Client: The target is a YebG family protein from Sedimenticola: MAVIAMWKCDRDNSMFENRKEADAHDRMLELGEHFSRLLEQVIPEVDEHSAEEFGLVLARNKELIIQACKGRPEVMSDIELQDKKVTQLTASR

The starting design is a 64-residue minibinder: DERRRNRRKFQLVIIIDDDDDDDEESSSSSGVRTYNVWYDSELDIIYDENDEPVSDPSEILRRA

Predicted complex (target, then binder):
Amino acid sequence: MAVIAMWKCDRDNSMFENRKEADAHDRMLELGEHFSRLLEQVIPEVDEHSAEEFGLVLARNKELIIQACKGRPEVMSDIELQDKKVTQLTASR
Amino acid sequence: DERRRNRRKFQLVIIIDDDDDDDEESSSSSGVRTYNVWYDSELDIIYDENDEPVSDPSEILRRA
């Protein structure tokens, strides 16, 4: 009889074979919630879904953000967005 | 201290492999059990609901 143990993260019900992977994922989700909460505090009229999505983008890319904070702000351009905006035709830099 | 409570709650889903055909005792999902666990990533220690360390996930079955 074999036993397989999976680690389930309560925040999004994701499952992992490795406890360290589950922990890292949960930390990422928690960080994203804090980013989202901060955005809602700064811009009270932002809708909850938009704040959540922004927070997750930041949390997924925390290593790049840390590098930017350490004096390489240009690496922020490497952040990968899940939501692709195709309206970039007008060069609004 | 409160900062020593650096534990994260997970659910440990234990899947029991029934690799033969005698699975007649299908009481409560004979293949799946779920337990609450708390993981301290700094110490790499898993705790059960009684705040007792668990050396490996299968030990949870014995304590239920």
């Amino acid at each position: 009889m074999a036993v397989i143990a999976m680690w389930k993260c309560d925040r999004d019900n994701s499952m992992f074979e490795n406890r360290k992977e589950a922990d890292a994922h949960d930390r990422m989700l928690e960080l994203g919630e804090h980013f989202s909460r901060l955005l809602e505090q700064v811009i009270p009229e932002v809708d909850e879904h938009s704040a959540e999505e922004f927070g997750l983008v930041l949390a997924r890319n925390k290593e790049l953000i840390i590098q930017a904070c350490k004096g390489r702000p240009e690496v922020m351009s490497d952040i990968e967005l899940q939501d692709k905006k195709v309206t970039q035709l007008t060069a609004s830099r | 201290d409160e900062r020593r409570r650096n534990r994260r709650k997970f659910q440990l889903v234990i899947i029991i492999d029934d690799d033969d055909d005698d699975d007649e005792e299908s009481s409560s999902s004979s293949g799946v059990r779920t337990y609450n666990v708390w993981y301290d990533s700094e110490l790499d220690i898993i705790y059960d609901e009684n705040d007792e360390p668990v050396s490996d996930p299968s030990e949870i079955l014995r304590r239920a």

How does it sit?

Consultant: All structures and binding effects here come from computation rather than measurement. The binder's first strand pairs with a target strand: binder Q11, V13, I15 and D17 make backbone hydrogen bonds with target K8, M6, I4 and A2, respectively. Binder F10, L12, V37 and I46 surround target W7. Salt bridges join binder R8 to target D23, D26 and E30, binder K9 to target D10, and binder D44 to target R19.

Client: Binder P57 rests against target A5. What does P57A do?

Consultant: The calculation is indifferent. Alanine only grazes A5, suggesting that this contact contributes little. The starting design remains the running best.

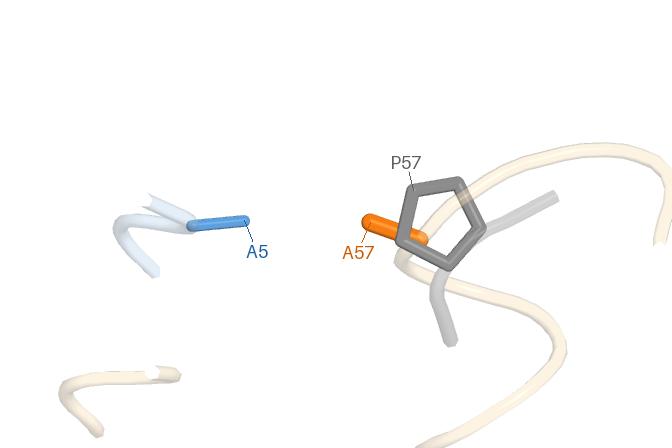
P57A beside target A5, with the old side chain gray, the new one orange and target residues blue. Only one of the repeated predictions is pictured each time, with dashes for its possible hydrogen bonds; a bond that most other predictions lack is treated as absent in the text.

Client: And I16T, where the isoleucine just brushes target A2?

Consultant: It makes no real difference and is dropped. Threonine lightly touches target A2 and V3, so neither side chain seems much engaged.

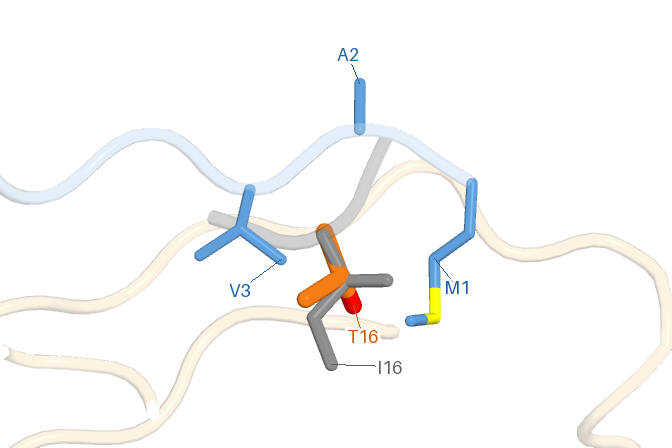
I16T near target M1, A2 and V3.

Client: Binder F10 lies against target W7, A22, D23 and D26. How does F10Y fare?

Consultant: The calculation disfavors it. Tyrosine keeps those neighbors and adds hydrogen bonds to the side chain and backbone of target D23. The contacts don't explain the setback, though burying a hydroxyl may cost more than those bonds repay.

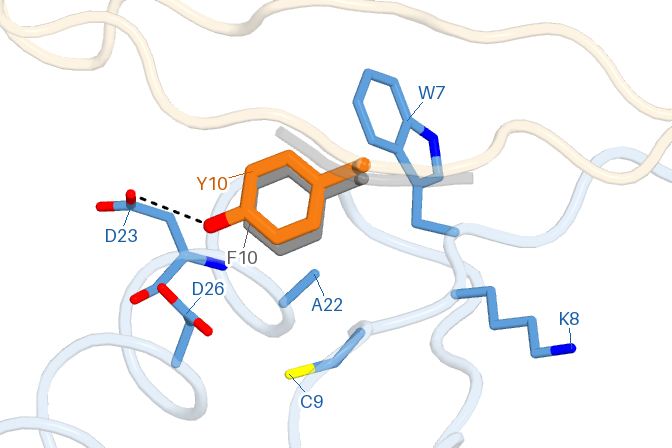
F10Y among target W7, A22, D23 and D26.

Client: What about L12A, which shortens a side chain lying on target W7?

Consultant: This mutant comes out level and isn't kept. Alanine leaves W7 and only skims target M6. Binder Y39 and P57 now meet W7, and binder D18 meets target M1, which may compensate.

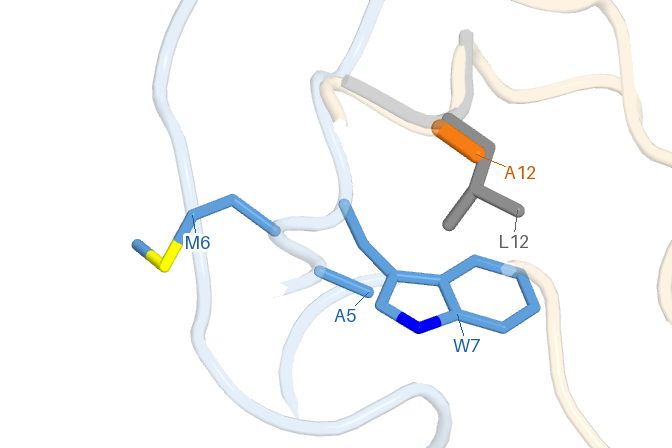
L12A beside target A5, M6 and W7.

Client: Binder R8 pairs with three target acids and leans on target R27, to which binder S41 hydrogen-bonds. What happens with R8I/S41A?

Consultant: The pair is disfavored. Isoleucine touches target D26 and R27 but cannot form salt bridges, alanine gives up the hydrogen bond, and binder F10 loses target D26. Arginine probably suits this acidic patch despite nearby target R11 and R27, although the two substitutions aren't separated.

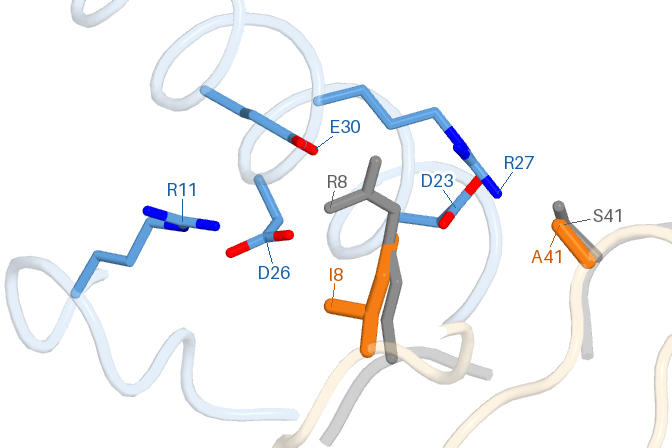
R8I/S41A with target R11, D23, D26, R27 and E30.

Client: Binder N6 has no lasting contact with the target. What does N6Y do?

Consultant: The prediction hardly moves, and the running best stands. Tyrosine finds no stable partner either, probably because this loop position lies outside the interface.

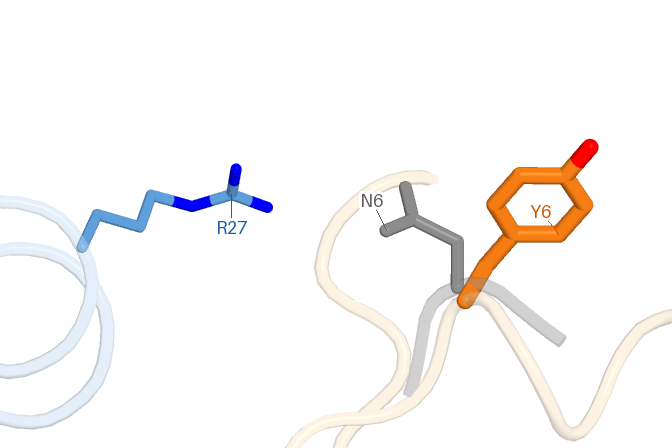
N6Y with target R27.

Client: How about I16V/S41G, at the light touch on target A2 and the hydrogen bond to target R27?

Consultant: It is neither favored nor disfavored, so the start stays. Valine grazes target M1 and A2, and glycine grazes target D23 and R27. The serine's hydrogen bond looks dispensable, which points toward R8I as the likelier cause of the earlier setback.

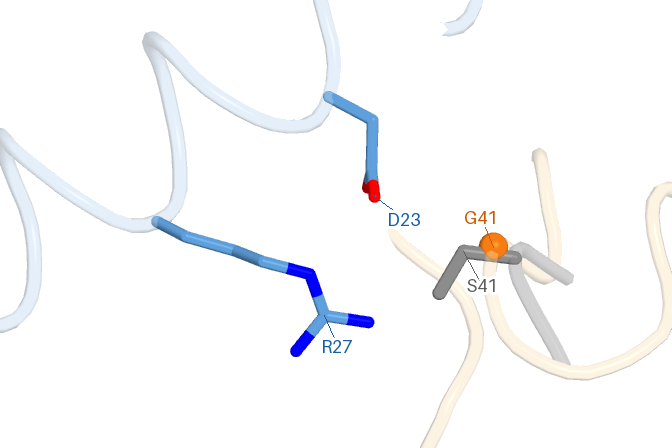
S41G near target D23 and R27.

Client: Binder E2 has no regular partner, and binder I14 only skims target V3, I4 and A5. What comes of E2P/I14L?

Consultant: The calculation favors it, making it the running best. Proline remains unengaged, while leucine settles against target V3 and A5. Branching farther from the backbone may let leucine fit this small hydrophobic patch, though a contribution from E2P can't be excluded.

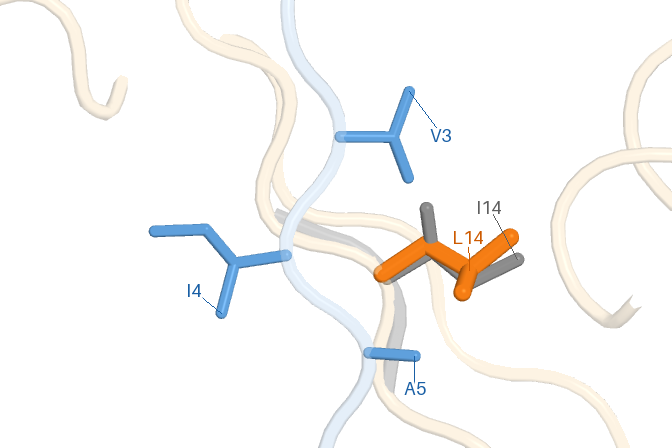
I14L beside target V3, I4 and A5.

Client: On that background, D18G/S28G/S29G replaces three loop residues without persistent target contacts. What is the result?

Consultant: A tie, so it isn't carried forward. The glycines are equally unengaged, although binder Q11 gains packing against target K8. These loops seem to tolerate extra flexibility.

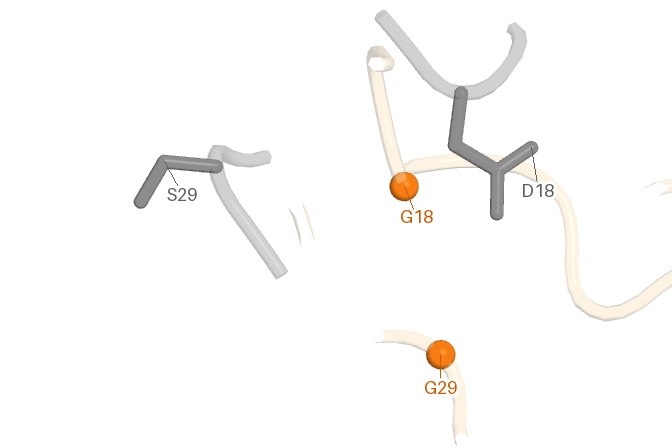
D18G/S29G, with no target residue close enough to draw.

Client: Binder L61 scarcely reaches target V3. What of L61Y?

Consultant: The calculation has no preference, and leucine stays. Tyrosine lies against target M1, binder Q11 meets target D10, and binder S41 hydrogen-bonds to target D23. Extra contacts need not improve predicted binding.

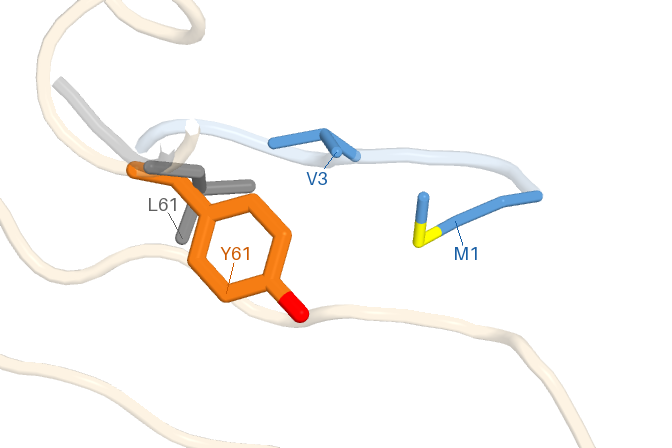
L61Y near target M1 and V3.

Client: Besides their backbone bonds, binder V13 touches target K8 and M15, and binder D17 touches target A2. Binder S41 bonds to target R27. How does V13I/D17N/S41A do?

Consultant: It is favored and becomes the running best. Isoleucine keeps valine's contacts, asparagine keeps only the backbone bond, and alanine rests on target D23. Binder R8 and Q11 gain packing against target D26 and K8, respectively. Removing a charge from the binder's very acidic loop may help, as may the added packing, but this mutant can't apportion credit.

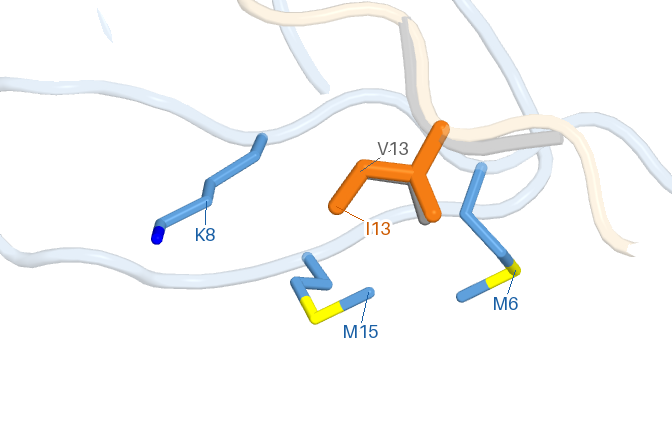
V13I with target M6, K8 and M15.

Client: Binder V54, in the fourth strand, makes no sustained target contact. What does V54A bring?

Consultant: The calculation favors it, and it joins the running best. Alanine has no target partner either, so the effect is presumably indirect, perhaps a shift in the binder's fold. Binder F10 gains target C9, binder Y39 gains target W7, and binder S55 makes a backbone hydrogen bond to target R19. Meanwhile, binder I46 and S58 lose target R19 and V3, respectively.

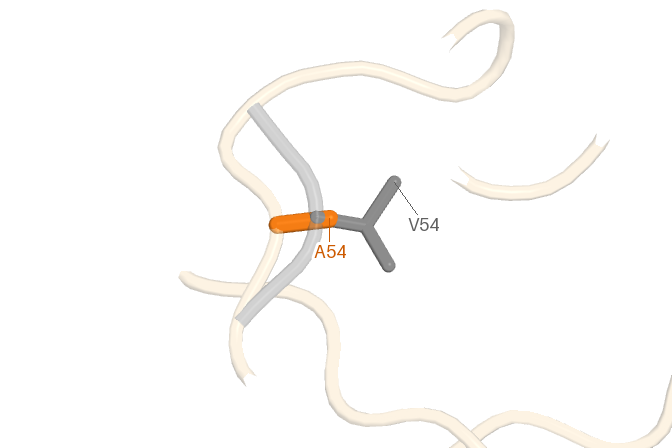
V54A, with no target residue close enough to draw.

Client: Binder L12 touches target W7, while binder Y39 spans target W7, R19 and D23. What about L12M/Y39R?

Consultant: That mutant is strongly disfavored. Both new residues touch W7, and arginine forms a salt bridge with D23, but it also puts positive charge beside target R19. Binder F10 loses W7 as well. Repulsion and disturbed aromatic packing are plausible causes, though methionine's share is unknown.

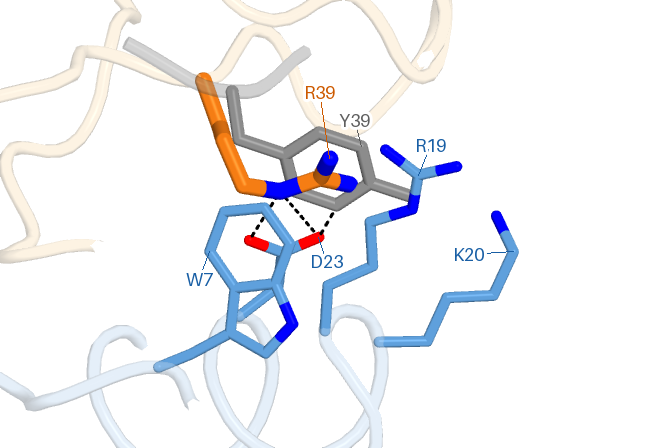
Y39R among target W7, R19, K20 and D23.

Client: Binder F10 sits among target W7, C9, A22, D23 and D26, binder D44 pairs with target R19, and binder L61 brushes target V3. How does F10A/D44Y/L61I fare?

Consultant: The calculation disfavors it heavily. It yields no reliable placement of the binder, so new contacts can't be described. Removing both the central ring and the charge facing R19 probably undermines the interface, but no substitution can be blamed alone.

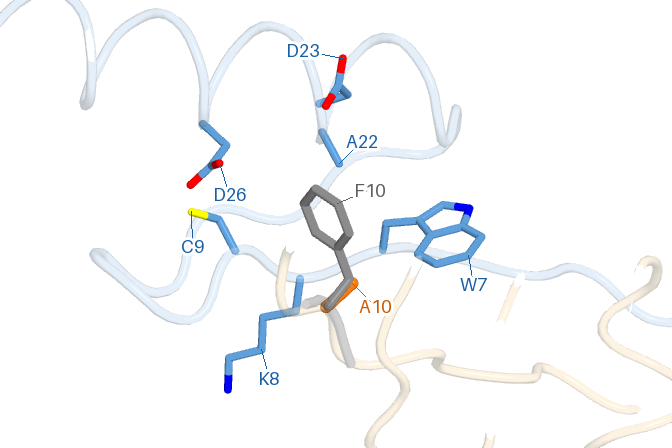
F10A with target W7, C9, A22, D23 and D26.

Client: Binder I13 bonds to the backbone of target M6 and touches target K8 and M15. What if I13V restores valine?

Consultant: The outcome is essentially unchanged, and isoleucine stays. Valine keeps M6 and M15 but loses K8. This suggests that the earlier triple mutant owes its gain more to D17N, S41A or both.

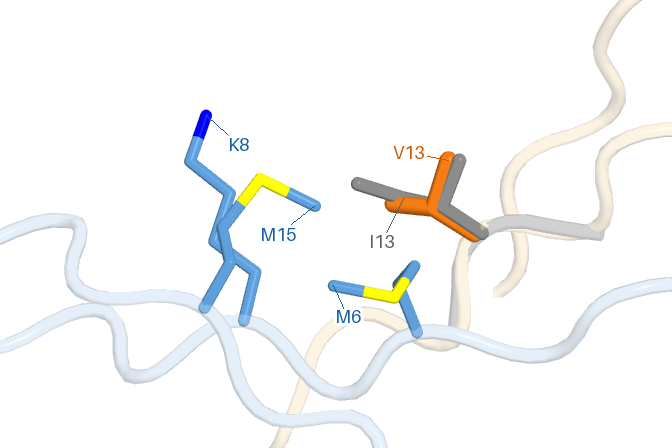
I13V beside target M6, K8 and M15.

Client: Binder I15 pairs with the backbone of target I4, while binder I16 and I46 rest on target M1 and W7, respectively. What does I15P/I16T/I46Q do?

Consultant: It is disfavored. Proline touches target V3 but loses the backbone pairing, threonine leaves M1, and glutamine hydrogen-bonds to W7. Binder K9 loses its salt bridge, and binder F10 loses target W7 and C9. Proline lacks an amide hydrogen and likely disrupts the paired strands, though the two polar substitutions may contribute.

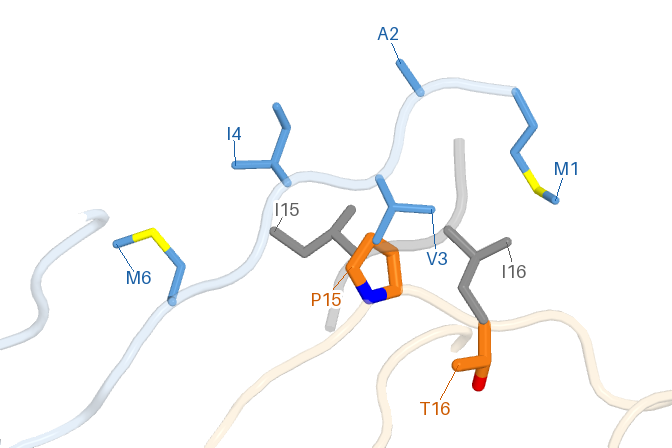
I15P/I16T along target M1, A2, V3, I4 and M6.

Client: Binder L14 covers target V3 and A5, and binder D18 now touches target M1. And L14I/D18G?

Consultant: The calculation rates it about even, so it isn't adopted. Isoleucine only grazes target V3 and I4, glycine leaves M1, and binder N17 gains packing against target A2. Either the loop change compensates, or leucine matters less than its contacts suggest.

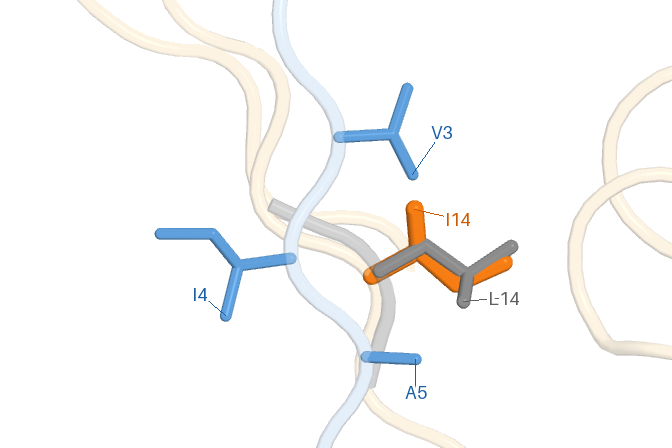
L14I near target V3, I4 and A5.

Client: Which design is best overall?

Consultant: The one carrying E2P/V13I/I14L/D17N/S41A/V54A. It is strongly favored over the start, and its interface is confidently predicted. Its sequence is: DPRRRNRRKFQLILIINDDDDDDEESSSSSGVRTYNVWYDAELDIIYDENDEPASDPSEILRRA

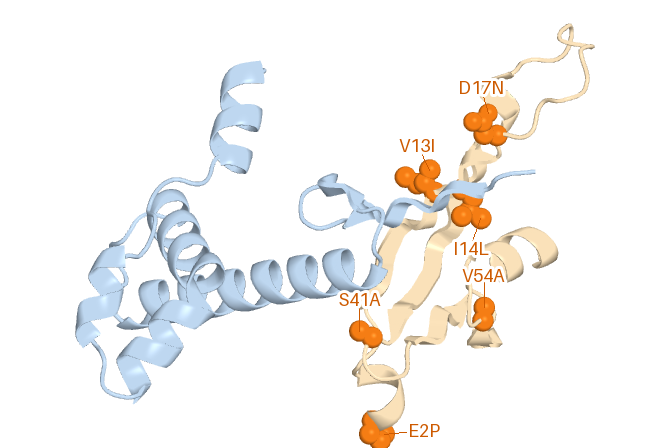
The final complex, with the target pale blue, the binder pale orange and side chains that differ from the start as orange spheres.

Client: What does this target want from a binder?

Consultant: The predictions favor an unbroken backbone pairing through binder positions 11, 13, 15 and 17, with valine or isoleucine at 13. Leucine at 14 reaches target V3 and A5, though its own benefit is unproven. They favor a hydrophobic cluster around target W7, with phenylalanine at binder position 10 and probably tyrosine at 39 and isoleucine at 46, while position 12 tolerates alanine.

Matched charges also appear preferred, with binder R8 facing target D23, D26 and E30, and binder D44 facing target R19, though that evidence comes from combined substitutions. Alanine is favored at binder position 54, away from the interface, and the best design has neutral asparagine at 17 and small alanine at 41.

The predictions argue against tyrosine at binder position 10 and, less directly, against removing that ring, putting proline in the paired strand, stripping the salt bridges or placing positive charge beside target R19.